The target is Partition protein A from Coriobacteriia.

Target sequence: MKTIVLVNQKGGVGKTTFADEIAWGLERRGREVGFINLDPQGGASHEQKTVEGEKAVTVVDTPGYLNDKLGGCVEVADIAIVPVEPSQRGLRAMKRTIQLITGVNPELEIGLIVNRYSDKRIIDRSFTDFLTADDLPILGCVPTAEAFKRGASFNRPVSEVQPGGRAADAIEGILDKVEAML

Starting nanobody sequence: QVQLVESGGGLVQAGGSLRLSCAASGRSFENFAMGWYRQAPGKQRELVAAINGGGNTNYGDFVKGRFTISRGNAKNTVYLQMNSLSVEDTAVYYCAAEWQFDPDDTEFLAEDIDYWGQGTQVTVSS

Structure prediction before any mutation:
Amino acid sequence: MKTIVLVNQKGGVGKTTFADEIAWGLERRGREVGFINLDPQGGASHEQKTVEGEKAVTVVDTPGYLNDKLGGCVEVADIAIVPVEPSQRGLRAMKRTIQLITGVNPELEIGLIVNRYSDKRIIDRSFTDFLTADDLPILGCVPTAEAFKRGASFNRPVSEVQPGGRAADAIEGILDKVEAML
Amino acid sequence: QVQLVESGGGLVQAGGSLRLSCAASGRSFENFAMGWYRQAPGKQRELVAAINGGGNTNYGDFVKGRFTISRGNAKNTVYLQMNSLSVEDTAVYYCAAEWQFDPDDTEFLAEDIDYWGQGTQVTVSS
Repeated sequence: MKTIVLVNQKGGVGKTTFADEIAWGLERRGREVGFINLDPQGGASHEQKTVEGEKAVTVVDTPGYLNDKLGGCVEVADIAIVPVEPSQRGLRAMKRTIQLITGVNPELEIGLIVNRYSDKRIIDRSFTDFLTADDLPILGCVPTAEAFKRGASFNRPVSEVQPGGRAADAIEGILDKVEAML
Repeated sequence: QVQLVESGGGLVQAGGSLRLSCAASGRSFENFAMGWYRQAPGKQRELVAAINGGGNTNYGDFVKGRFTISRGNAKNTVYLQMNSLSVEDTAVYYCAAEWQFDPDDTEFLAEDIDYWGQGTQVTVSS
């Protein structure tokens, strides 16, 4: 069994959306997936459930602040996924989050999702260039898309709401990288 | 990767002056806020001075106008001119760099620093 935690100390980065999409996406790909929502203010759409088995995966949507629950789930996690916006505050929050979680679990495998990304903005490209130069694995860059809002309203993944759209394609690319880490 | 190399430290009498330099190598220097931290024995690192890509500066309260930070983007170098030194200024001085998007942001916290130099010793004798 592998445990994936979604973590960032900064709110509004899309953490819960990606927890839902990754859990749904791994299920679509035939995995047995558990889902745990530890964010008391979270609006996760995926049903909560526990799973067992060597090939099972549990996705954890963590609280947006340091507490015993965050420390506890990071300590036992195999993979941390850190959503980040390509901004100065996003970069700082990402760095503080990574420092925190690697301090708790030095064996943690870390992947980044750059949210609200546009390749038309020089700042966004500079952001991903910086991450690459520091050997920080980018799982994917996700555009701003209405499909995520529609999906959340109906508890459905973007692959159902807008199949073949840019949001769905970005999530599929992230899932490819996540499965390679499992 | 960015490498930071400090120079200009050493022994100086109280009331004297030193000029520290920090040469940066690697990626575009203009995309970094640059600065100096210091650490005396038994104390935590503290901000001395910072200068961002837009030229805006931030100084530690203890500086009281005695130090001036500047940057030479053509030479990828940041400078710290230290005047009116006292024994309390004795410390290891570390060059620091943070990758910066916002040229008006003057925040330069130790936990946000991407790259640190090895440090240069400054010793002020009475």

Every structure and outcome described here is a computational prediction, not a measurement.

The first candidate, F101Y+D102R (numbering runs sequentially along each chain), is far superior to the starting design by the score. Both replacements sit in the nanobody's CDR3 loop. F101 rests against the target's P86, S87, Q88, L91, I123 and F127 and makes a backbone hydrogen bond to Q88. Tyrosine keeps all of this except the L91 contact, and adds hydrogen bonds to D124 and the backbone of P86. Position 102 only grazes Q88, whichever residue it holds.

Elsewhere, the binder's W99 gains contact with I123 but loses a backbone hydrogen bond to Q88, while its E107 loses one to R92 and its E98 loses a salt bridge to K95. The tyrosine hydroxyl is a plausible source of the gain, though this pair alone cannot show that. The candidate becomes the incumbent, the design on which further replacements are made.

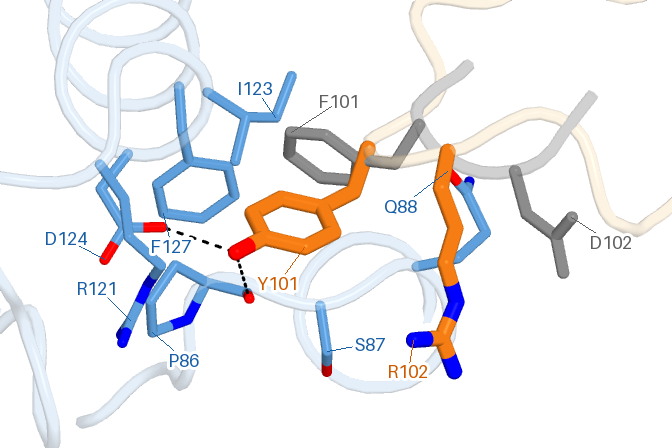
F101Y+D102R, with old side chains in gray, new ones in orange, and target residues including P86, Q88 and D124 in blue. Here and below, any dashes link polar atoms that lie close in one sampled model; the description keeps to bonds found in a majority of the models.

L109Y+D112K, also in CDR3, is inferior by the score, so the incumbent stays. The binder's D112 forms salt bridges with the target's R92 and R96 and a backbone hydrogen bond to K95. Lysine gives these up and puts a positive charge near R92, which also loses its bridge to the binder's E98. L109 only brushes R96, and tyrosine there finds no lasting partner. Charge repulsion is the likeliest explanation, though L109Y may contribute.

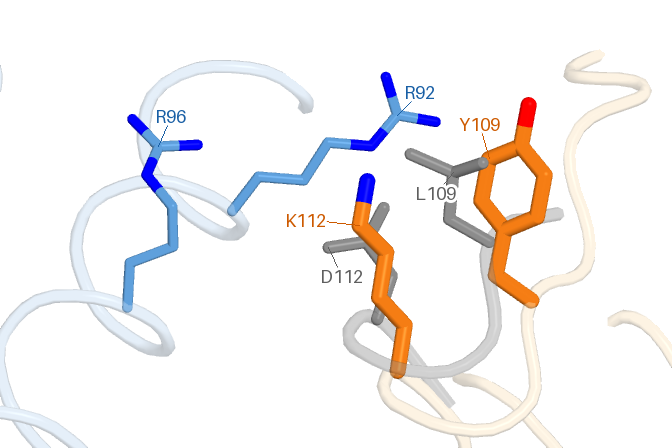
L109Y+D112K beside the target's R92 and R96.

The single CDR3 replacement D114L is far inferior by the score. In the incumbent, D114 makes a salt bridge with the target's K95 and lies against F130, while sitting near the like-charged D134. Leucine might seem a good neighbor for an aromatic ring, yet the candidate cannot be placed reliably on the target. The pairing with K95 appears to matter more than any relief from the nearby negative charge.

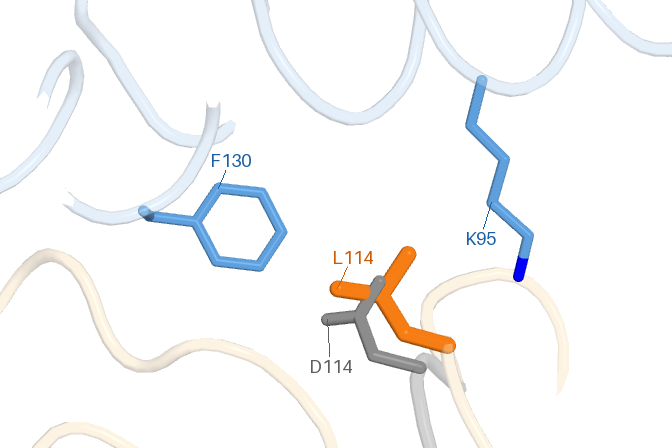
D114L with the target's K95 and F130.

Y115K, at the end of CDR3, comes out about level with the incumbent and is not kept. Y115 hydrogen-bonds to the target's D134. Lysine could in principle pair with that acid, but it settles into no consistent contact. Since the bond disappears at no evident cost, it probably contributes little.

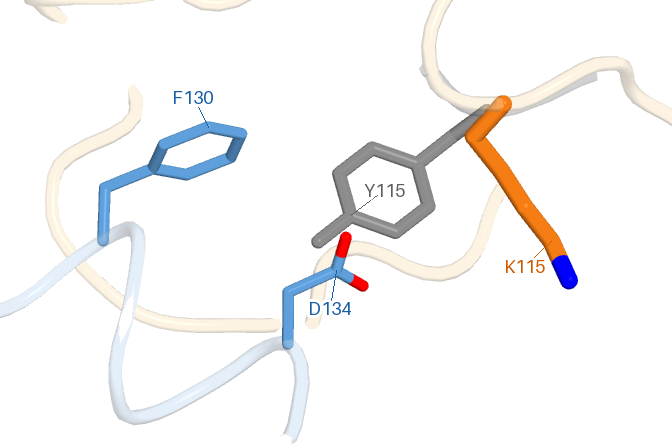
Y115K near the target's F130 and D134.

By the score, Y101S+D114Q is far inferior to the incumbent. Serine removes the ring that lies against the target's P86 to Q88 loop, I123 and F127, while glutamine removes the charge that pairs with K95. No dependable bound arrangement emerges. Either loss could be responsible, and their shares cannot be separated.

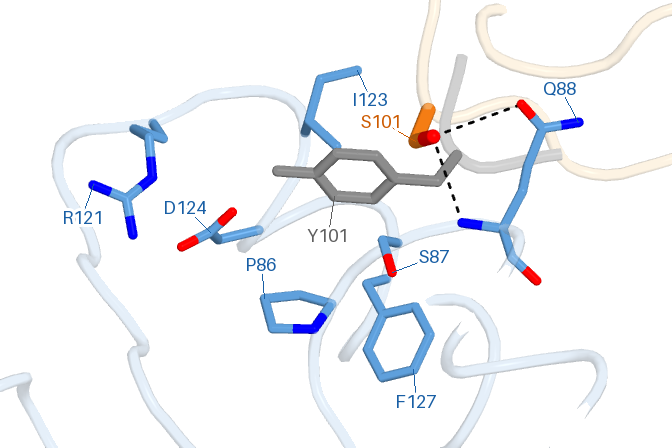
The Y101S replacement among target residues including P86, Q88, I123 and D124.

Q100Y+Y101S is far inferior by the score as well. The incumbent's Q100, in CDR3, leans on the target's Q88. This pair in effect moves the tyrosine one position earlier in the loop, and the placement of the nanobody becomes uncertain. A ring next door apparently cannot stand in for the one at 101, although Q100Y could also do harm of its own.

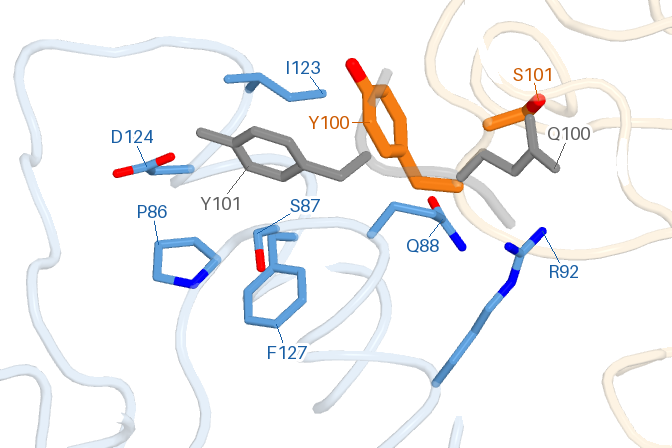
Q100Y+Y101S laid onto the earlier design's pose, with target residues including Q88, R92, I123 and D124.

With Y115N, the score is essentially unchanged, and the incumbent keeps its tyrosine. Asparagine can form hydrogen bonds, but it is much shorter and does not maintain the one to the target's D134. Two quite different side chains have now dropped that bond without consequence, which suggests that position 115 is peripheral.

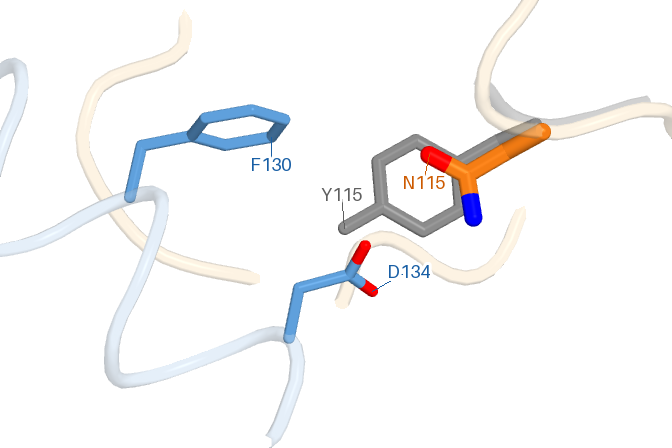
Y115N alongside the target's F130 and D134.

The candidate E98I+Y101F proves far inferior by the score. E98, in CDR3, hydrogen-bonds to the target's Q88 and forms a salt bridge with R92, and an isoleucine side chain can do neither. Phenylalanine at 101 lacks the hydroxyl that reaches P86 and D124. The prediction yields no trustworthy complex. The starting design did have a defined interface with F101, so losing E98 probably adds to the damage.

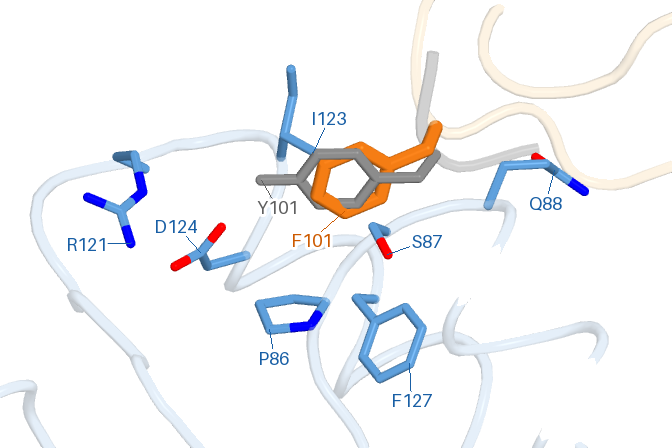
The Y101F replacement with target residues including P86, D124 and F127.

L109Y+D114Y is far inferior by the score. L109 has only a glancing contact with the target's R96, whereas D114 supplies the salt bridge to K95. Both become bulky, neutral rings, and no convincing binding geometry results. Given what D114L does alone, the missing acid at 114 is the stronger suspect, even with the target's F130 available as an aromatic partner.

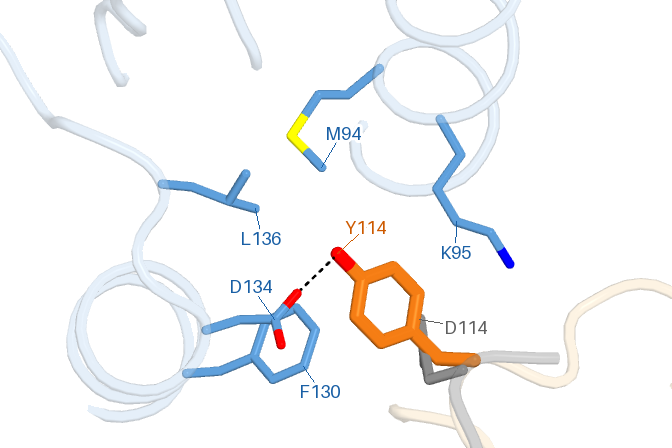
The D114Y replacement amid target residues including K95, F130 and D134.

For Q100N+Y101I, the result is inferior by the score. The shorter N100 retains only a trace of the contact with the target's Q88. Isoleucine at 101 still nestles against S87, Q88, I123 and F127, adds S126 and keeps the backbone hydrogen bond to Q88, but the bonds to P86 and D124 are gone. The binder's W99 also slips off I123 while regaining its backbone bond to Q88. A hydrophobic side chain seems able to do part of tyrosine's job, though the two replacements are not tested apart.

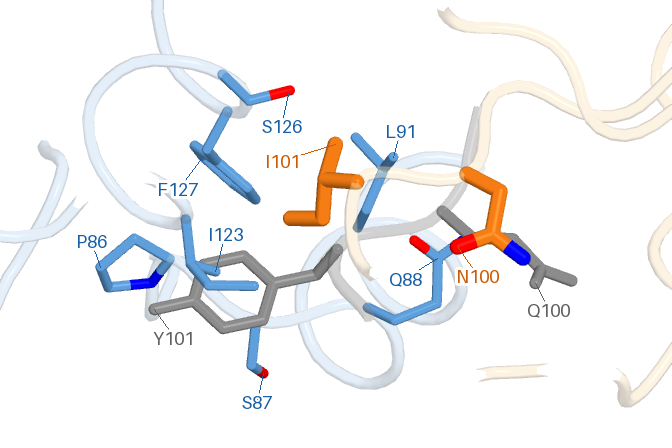
Q100N+Y101I against target residues including Q88, I123, S126 and F127.

N52S+G53S, in CDR2, is superior by the score and becomes the incumbent, carrying F101Y+D102R with it. Neither position has a sustained contact with the target before or after. Over in CDR3, R102 gains a backbone hydrogen bond to the target's Q88, while Q100 stops leaning on that residue. These small shifts do not clearly explain the improvement. An indirect effect on loop shape is possible, and neither serine can be credited alone.

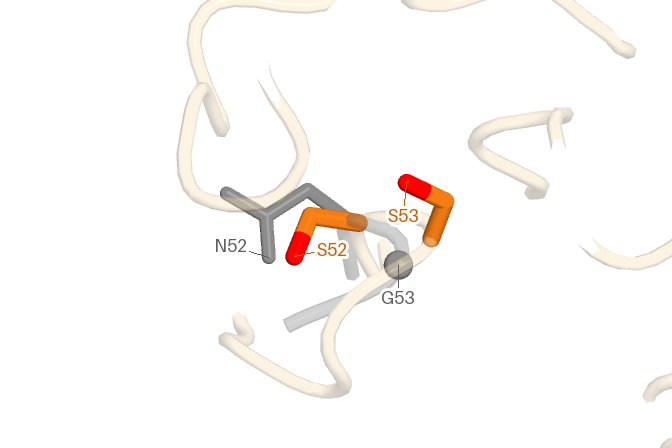
N52S+G53S, with no target residue close enough to be drawn.

On its own, Y101H is far inferior to the new incumbent by the score. Histidine holds on to the target's S87, Q88 and I123, including the backbone bond to Q88, but loses the contact with P86 and the hydrogen bonds to P86 and D124. The binder's R102 also loses its bond to Q88. Being aromatic and polar is apparently not enough: the site seems to call for tyrosine's longer reach.

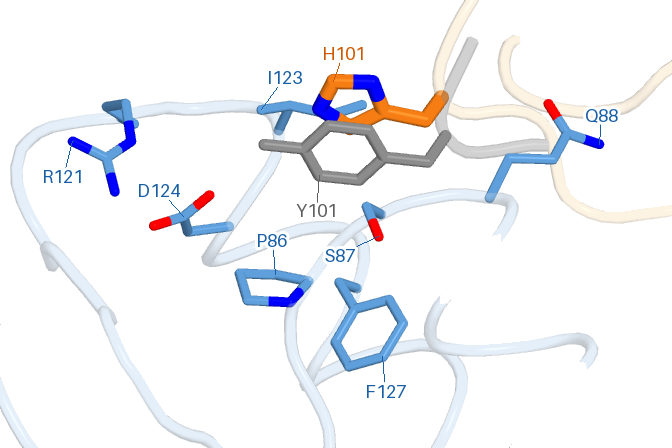
Y101H with target residues including P86, Q88, I123 and D124.

W99F+Y101G also comes out far inferior by the score. The CDR3 residue W99 spreads across a largely hydrophobic helical surface made of the target's L91, I123, S126, F127 and F130. Phenylalanine offers less area, and glycine at 101 removes a side chain altogether while making the loop more flexible. The nanobody has no well-defined placement, plausibly because both aromatic anchors are cut back at once. Whether W99F alone would be tolerated remains open.

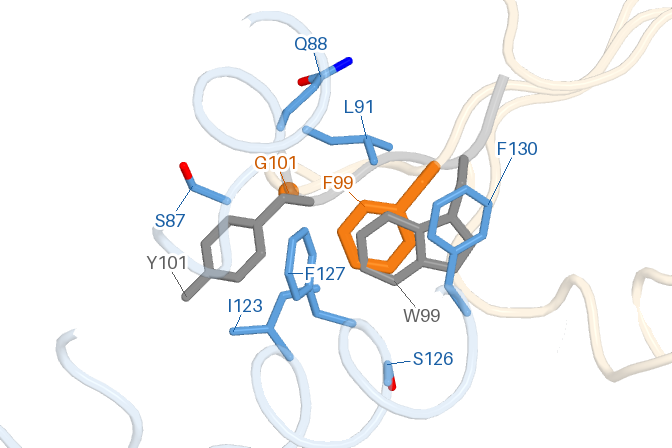
W99F+Y101G facing target residues including L91, I123, F127 and F130.

By the score, D112E+D114G is far inferior. Glutamate at 112 preserves the negative charge, the salt bridge to the target's R92 and the backbone bond to K95, but not the bridge to R96. Glycine at 114 gives up both the K95 salt bridge and the contact with F130. Poorer pairing with this basic stretch of helix is a reasonable explanation, with either replacement potentially to blame.

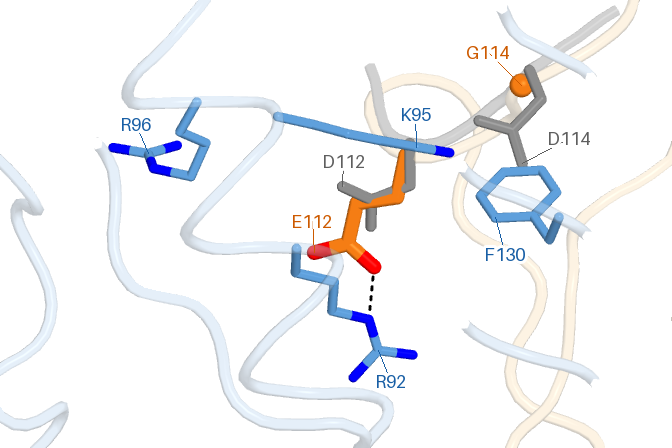
D112E+D114G next to the target's R92, K95, R96 and F130.

The CDR3 pair F108P+D112E is far inferior by the score. F108 only skims the target's R92, and proline makes no regular contact. E112 here lies against K95 and R96 without any of aspartate's salt bridges, and the binder's D105 loses its bridge to R92 too. Proline may reshape the loop, or the longer acid may fit poorly. Both candidates containing D112E fare badly, but neither isolates it.

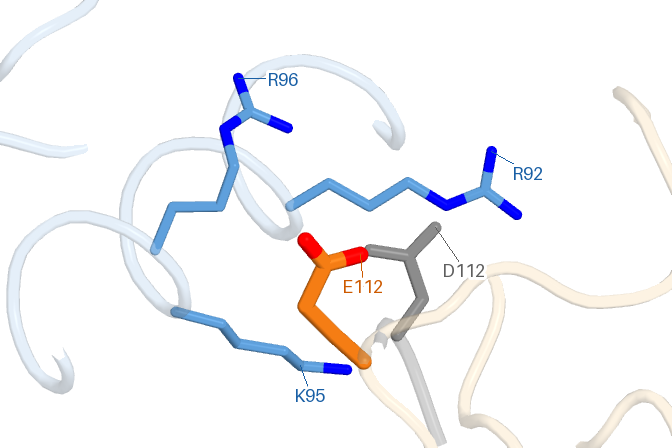
The D112E replacement with the target's R92, K95 and R96.

Y101N+D112Q ends up far inferior to the incumbent by the score. Asparagine lacks the ring and the length with which Y101 links the target's P86 and D124. Glutamine lacks the charge with which D112 engages R92 and R96. The modelled complex is too uncertain for new contacts to be read, but neutral amides appear unable to cover both roles.

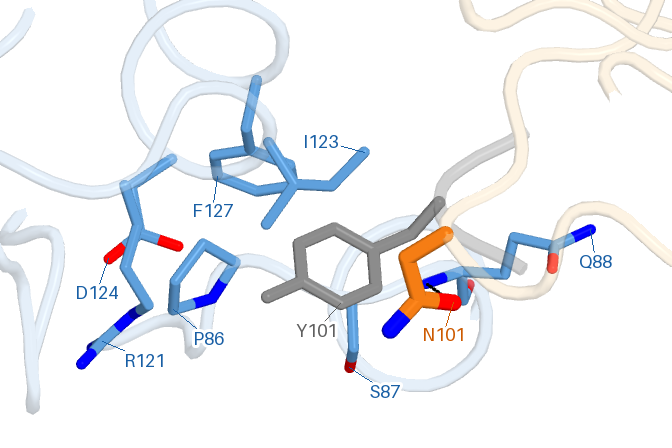
The Y101N replacement near target residues including P86, I123 and D124.

R102D, which restores the starting residue, is superior by the score and becomes the incumbent. Arginine and aspartate both make a backbone hydrogen bond to the target's Q88, so the direct contacts do not account for the difference. An acid may simply suit a loop facing the target's positive R92, K95 and R96. The result also suggests that F101Y drove the first candidate's gain, although the CDR2 serines were absent then.

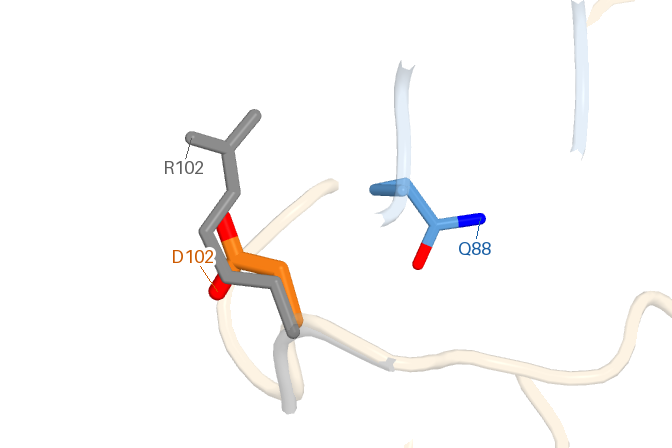
R102D beside the target's Q88.

The best design overall is this incumbent, which differs from the start by N52S+G53S+F101Y. It is far superior to the starting nanobody by the score, and its interface is predicted with confidence.

Final sequence: QVQLVESGGGLVQAGGSLRLSCAASGRSFENFAMGWYRQAPGKQRELVAAISSGGNTNYGDFVKGRFTISRGNAKNTVYLQMNSLSVEDTAVYYCAAEWQYDPDDTEFLAEDIDYWGQGTQVTVSS

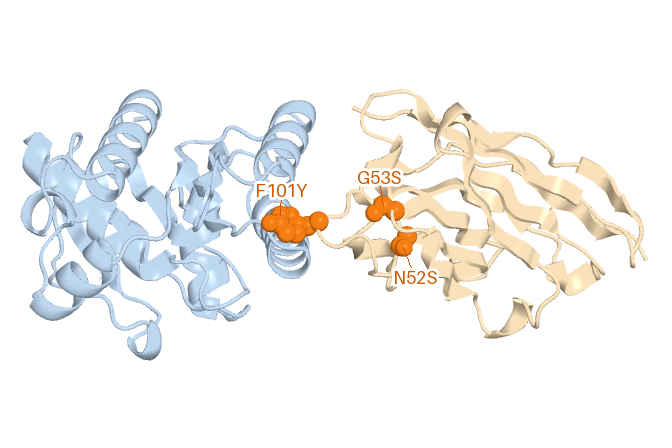
The whole final complex, with the target in pale blue, the binder in pale orange and the side chains of N52S+G53S+F101Y as orange spheres.

What the predictions favor against this target is a CDR3 with an aromatic part and an acidic part. In the aromatic part, the binder's W99 covers the target's L91, I123, S126, F127 and F130, although its importance is never tested alone. Position 101 does best with tyrosine, whose ring lies between the P86 to Q88 loop and the neighboring helix while its hydroxyl reaches D124 and the P86 backbone. Every candidate that replaces this tyrosine is inferior by the score.

The acidic part answers the target's basic helix. The binder's E98, D105 and E107 pair with R92, its D112 with R92 and R96, and its D114 with K95. The predictions favor keeping these acids as they are, with the most direct evidence at 114. They also prefer aspartate to arginine at 102 and, for reasons the contacts leave unclear, the serine pair at 52 and 53. Position 115 accepts lysine or asparagine with little effect.

For stronger predicted binding, the changes to avoid are shrinking the side chain at 101 or removing its hydroxyl, and neutralizing or reversing the acids at 98, 112 and 114. Glutamate at 112 and proline at 108 also deserve caution, though both appear only in paired replacements.